Scientist: A tryptophan stands out on a helix of our target, a PIN domain-containing protein from a Flavobacteriales bacterium.

The target sequence is MKLLLDTHVLLWFQAGDQALPKAAEQAIRSEANEAFVSMVSFWEIGLKHSIGKLPLRKPLDVFLSTITEAAFQILPLDIPHIVASSALPLHHRDPFDRMLIGQAKHEGMHLITVDAQFRAYDVPLIGL

The starting minibinder, 90 residues long, is MKKLNEKEKEEAKEFLMKVFDNLLDGLIKNMNEEQLLKYLHIYFLAWEILKDRIEEGEEVNYDTLEEYFEKIDDEEFKEVFKKVIEKLKQ

How should I read the comparisons?

Colleague: Every structure and verdict on binding comes from computation, with no experiment behind it. Each design is compared with the parent, meaning the best design so far. The swaps are all in the binder, which meets the target through its first two helices.

Scientist: What happens with M17Y and F44Y together?

Colleague: The modelled interface deteriorates. On helix 1, M17 lies against the target's L90, R93 and R98, while tyrosine keeps only R93. On helix 2, Y44 retains the phenylalanine's contacts with target W43, P95 and F96. Binder E10, L24 and I28 also lose contacts, and neither swap can be blamed alone.

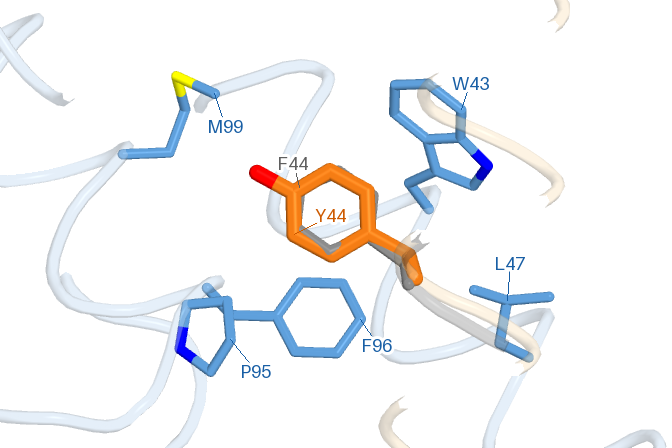
F44Y with target W43, P95 and F96, showing the old side chain in gray, the new one in orange and target residues in blue. Each close-up shows one of several predicted models, with close polar atoms joined by dashes; the text follows the consensus of the predictions, so the two can differ.

Scientist: And I28P with L45I?

Colleague: That design comes out far behind in the prediction. In the parent, I28 rests on target I82 and V83, and L45 on target L47, but the new binder cannot be placed reliably. Proline lacks a backbone amide hydrogen and may disrupt helix 1.

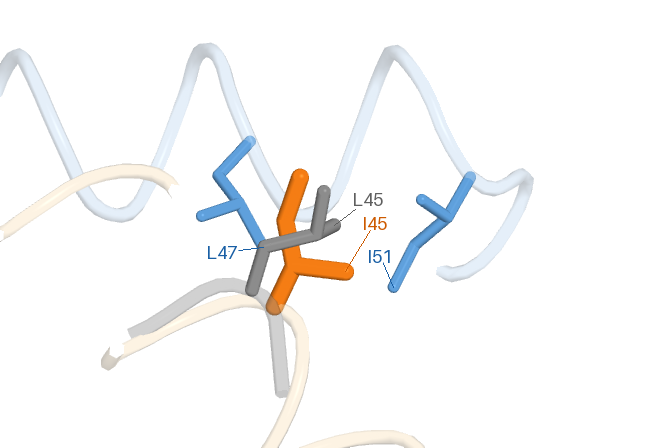
L45I beside target L47 and I51.

Scientist: What about M17D with Y43L?

Colleague: It is predicted to bind far worse. With no dependable arrangement, the new contacts are unknown. One swap puts a short acid where methionine meets target L90, R93 and R98, and the other removes the ring covering target P95. Either could be costly.

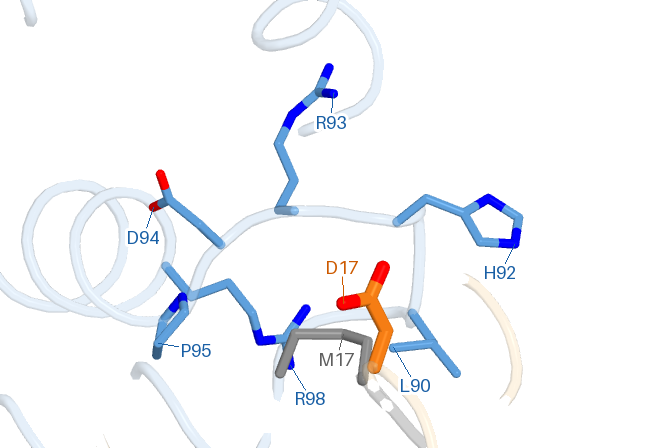
M17D near target L90, R93 and R98.

Scientist: How does E48Y do alone?

Colleague: It is predicted to diminish binding. The binder's glutamate, on helix 2, lies along target K48, I51 and F96. An acid plausibly suits that lysine better than a ring does, but the tyrosine's placement is too uncertain to tell.

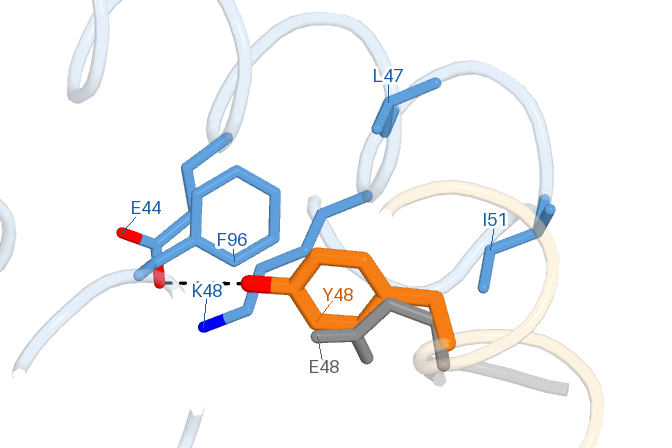
E48Y among target K48, I51 and F96.

Scientist: What do L45F and D52E do?

Colleague: They come out behind in the prediction. F45 still touches target L47, and E52 keeps the salt bridge to target K53 while adding packing against it. Binder M17 slips off target L90, but the contacts at the swapped positions don't explain the result.

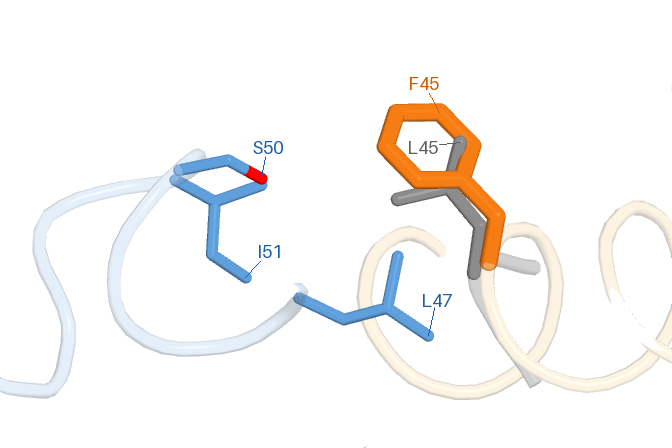
L45F with target L47, S50 and I51.

Scientist: And L45I by itself?

Colleague: That design is predicted to bind more weakly. Isoleucine reaches target L47 as leucine does, though binder M17 again loses target L90. Leucine's shape may simply fit better. The setback is smaller than with I28P included, suggesting that the proline adds harm of its own.

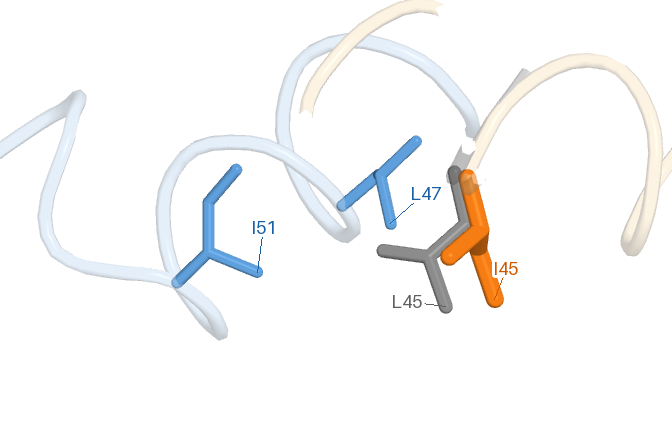
L45I next to target L47 and I51.

Scientist: How about E10D with W47R?

Colleague: The modelled interface deteriorates sharply. The parent's E10 forms a salt bridge with target R93, and its W47 spreads over target R93, D94 and P95. After the swaps, no trustworthy placement emerges. A shorter acid may not reach, and arginine may be repelled by R93, but these effects aren't separated.

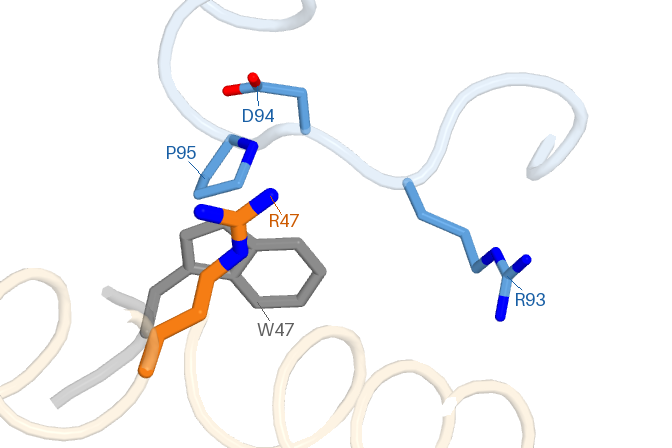
W47R beside target R93, D94 and P95.

Scientist: What comes of L24K with L37I?

Colleague: It is predicted to bind much more weakly. Binder L24 nestles against target I82 and S86, whereas binder L37 only grazes target W43. The new complex is too uncertain to read, though burying a lysine's charge beside I82 is a plausible cost.

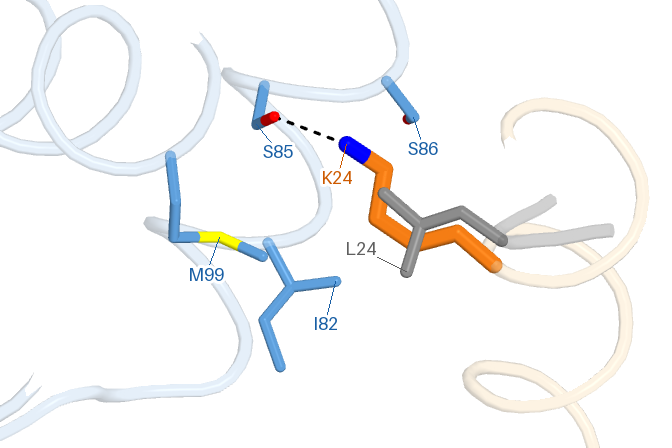
L24K near target I82, S85, S86 and M99.

Scientist: And L37F?

Colleague: The modelled interface improves. Where leucine hardly reaches the target from helix 2, phenylalanine meets target L77, I79 and I82. The larger ring seems to fill out a hydrophobic patch, even though binder L24 loses touch with I82. This design becomes the parent.

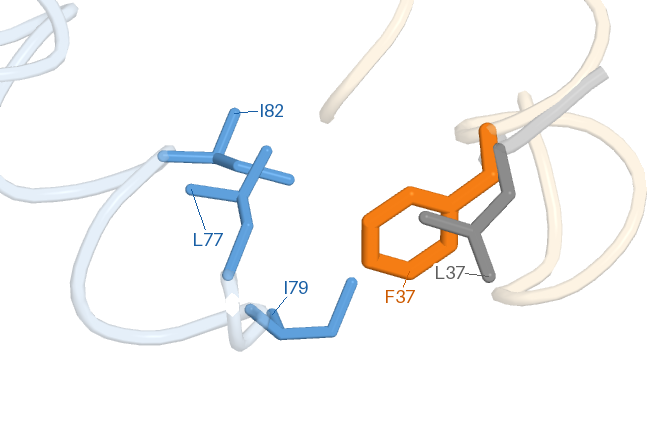
L37F with target L77, I79 and I82.

Scientist: What does Y43E do to that parent?

Colleague: It is predicted to diminish binding greatly. The binder's tyrosine leans on target P95, while glutamate finds no lasting partner. Aromatic rings stack well on proline, and that loss apparently outweighs a new backbone hydrogen bond between binder E48 and target K53.

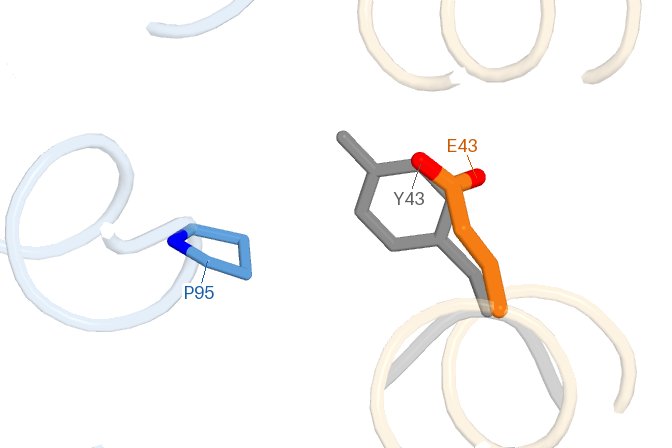
Y43E beside target P95.

Scientist: And K18R, on helix 1?

Colleague: The prediction is essentially unchanged. Both side chains lie against target L90, probably through their similar hydrocarbon stems. The parent keeps K18.

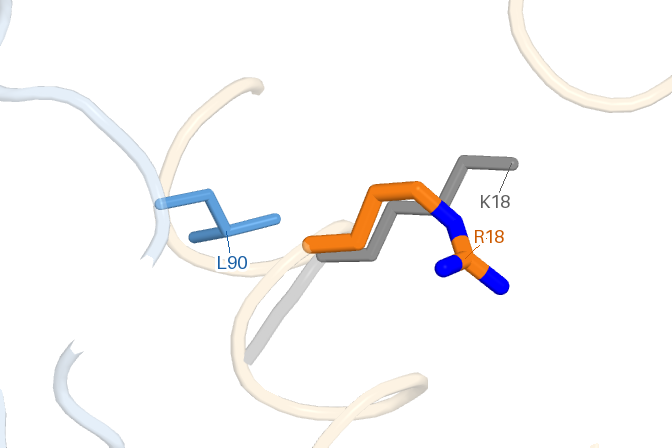
K18R next to target L90.

Scientist: How does E48Y fare with F37 in place?

Colleague: It comes out far behind in the prediction. Here the binder's E48 touches target L47, K48, I51 and F96 and forms a salt bridge with K48. Tyrosine gains packing and a hydrogen bond with target E44, but gives up L47 and the bridge. Its showing in both parents suggests that this spot prefers a flexible acid.

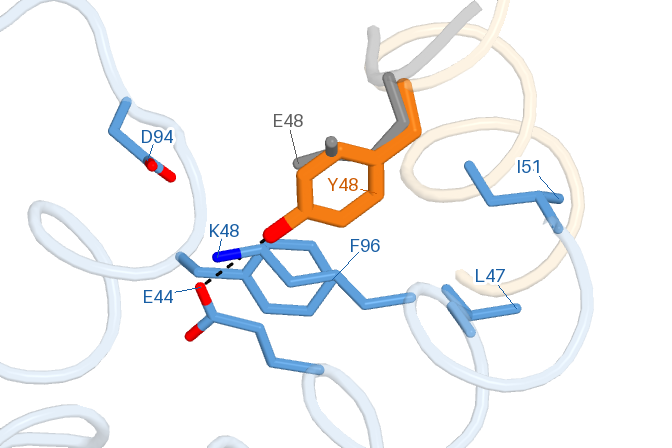
E48Y among target E44, L47, K48, I51 and F96.

Scientist: What about E14F with N30K?

Colleague: The pair is predicted to boost binding. In this parent, E14 has no stable contact, whereas F14 reaches from helix 1 to target L90. Binder position 30 engages nothing steadily either way. Binder L24 regains target I82, and F37 shifts from I82 to target W43. Covering the leucine is the likelier cause, though it isn't isolated. Both swaps are carried forward.

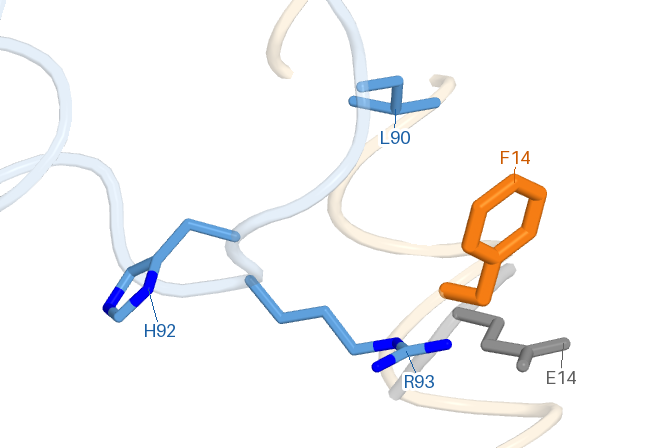
E14F near target L90, H92 and R93.

Scientist: And M31R with F44L?

Colleague: This design is predicted to bind worse. The binder's loop residue M31 brushes target I82, and arginine holds no contact there. L44 keeps target W43, P95 and F96 but misses M99, which phenylalanine reaches. Target I82 also loses binder L24 and L36 while regaining F37. Thinner packing in either region could be responsible.

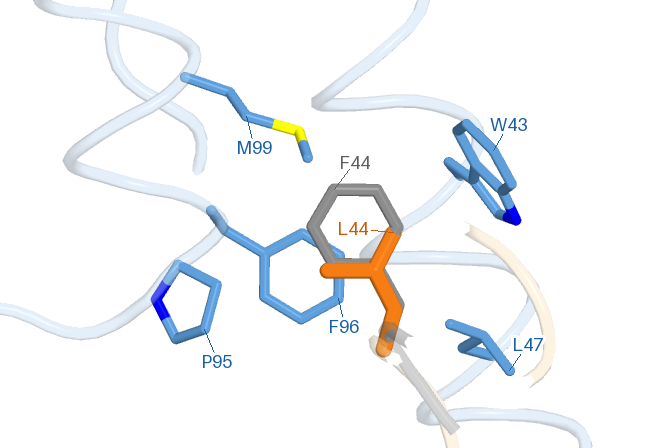
F44L with target W43, P95, F96 and M99.

Scientist: What happens with I28A and L40F?

Colleague: The modelled interface deteriorates badly. The parent's I28 covers target I82 and V83, and its L40 sits against target W43 and I82. The new design has no convincing docked position. Alanine may leave a gap, or phenylalanine may crowd a snug space.

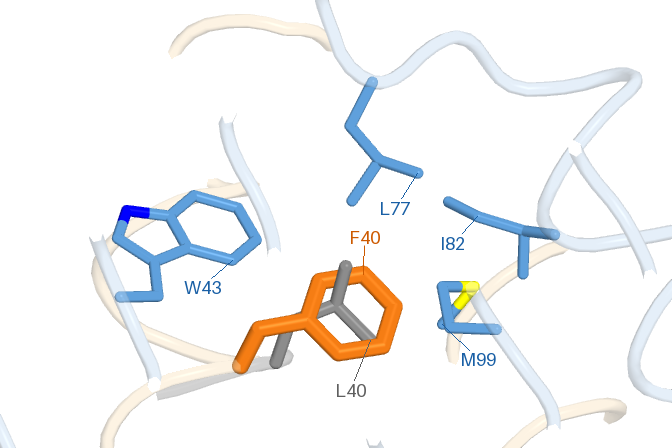
L40F among target W43, L77, I82 and M99.

Scientist: And M17D alone?

Colleague: It is predicted to bind far more weakly. Methionine here spans target L90, R93, P95 and R98. Aspartate keeps L90 and R93, even forming a salt bridge with the latter, but loses P95 and R98, while binder D21 comes off L90. Long, flexible, nonpolar packing seems worth more here than a charge pair.

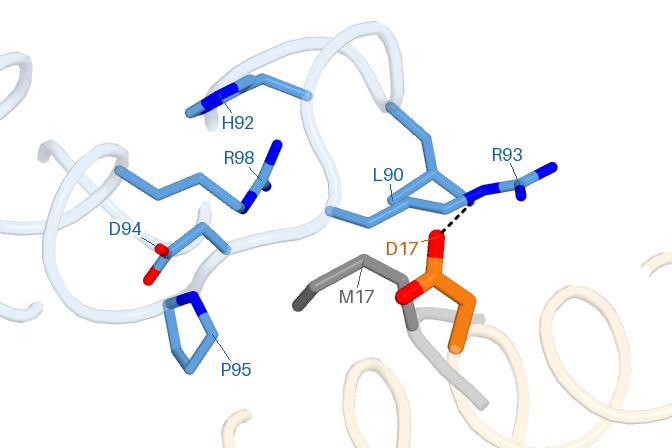
M17D with target L90, R93, P95 and R98.

Scientist: What do D21N and E33K give?

Colleague: They come out ahead in the prediction. On helix 1, N21 stays against target L90 and trades aspartate's salt bridge with target R98 for hydrogen bonds to R98 and the backbone of target S86. On helix 2, E33 has no steady partner, while K33 forms a salt bridge with target D78. Unlike a carboxylate, an amide can both donate and accept hydrogen bonds, and lysine complements an acid, so either swap may help. Both are kept.

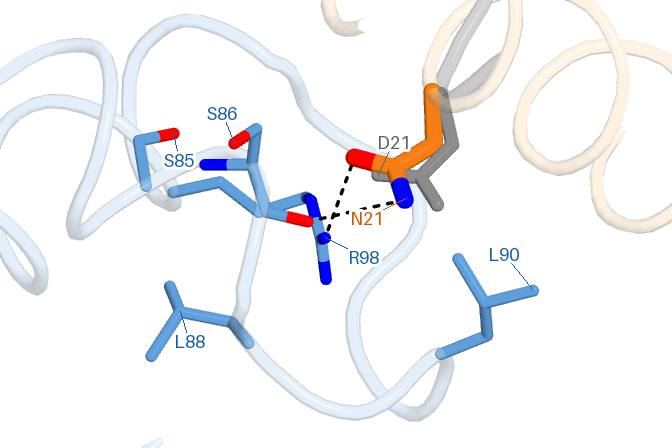
D21N near target S86, L90 and R98.

Scientist: Which design is best overall?

Colleague: That one, which carries E14F, D21N, N30K, E33K and L37F and is predicted to bind far more tightly than the start.

Its sequence is MKKLNEKEKEEAKFFLMKVFNNLLDGLIKKMNKEQLFKYLHIYFLAWEILKDRIEEGEEVNYDTLEEYFEKIDDEEFKEVFKKVIEKLKQ

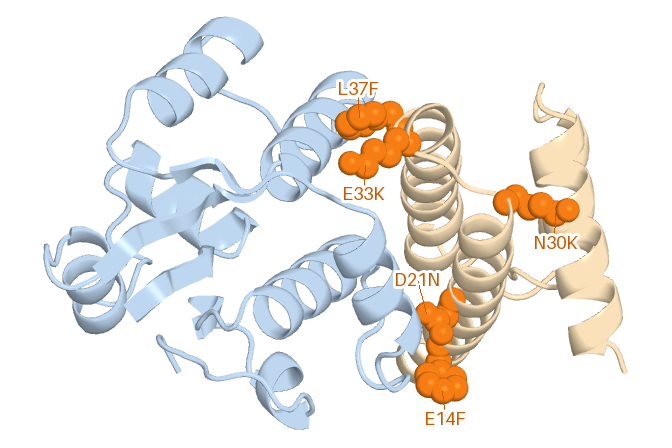
The whole final complex, with the target in pale blue, the binder in pale orange and side chains that differ from the start as orange spheres.

Scientist: So what does this target want from a binder?

Colleague: The predictions favor a closely fitted hydrophobic core. Binder F37, L40, H41 and F44 gather around target W43, with H41 supplying a hydrogen bond. The binder's aromatic Y43, F44 and W47 cover target P95, and its aliphatic L24, I28 and L36 meet target I82. Near target L90 and R98, the favored design has a phenylalanine at binder position 14 and a flexible methionine at 17.

Around that core, the predictions favor matched polar groups: an amide at binder 21 for target S86 and R98, a positive charge at 33 for target D78, and acids at 48 and 52 for target K48 and K53. The evidence for 14, 21 and 33 comes from paired swaps.

They disfavor acids at binder 17 or 43, tyrosine at 48 and isoleucine at 45. Paired swaps also suggest avoiding proline or alanine at 28, positive charges at 24 or 47, extra bulk at 40 and a smaller side chain at 44. A new salt bridge or hydrogen bond need not repay the contacts given up for it.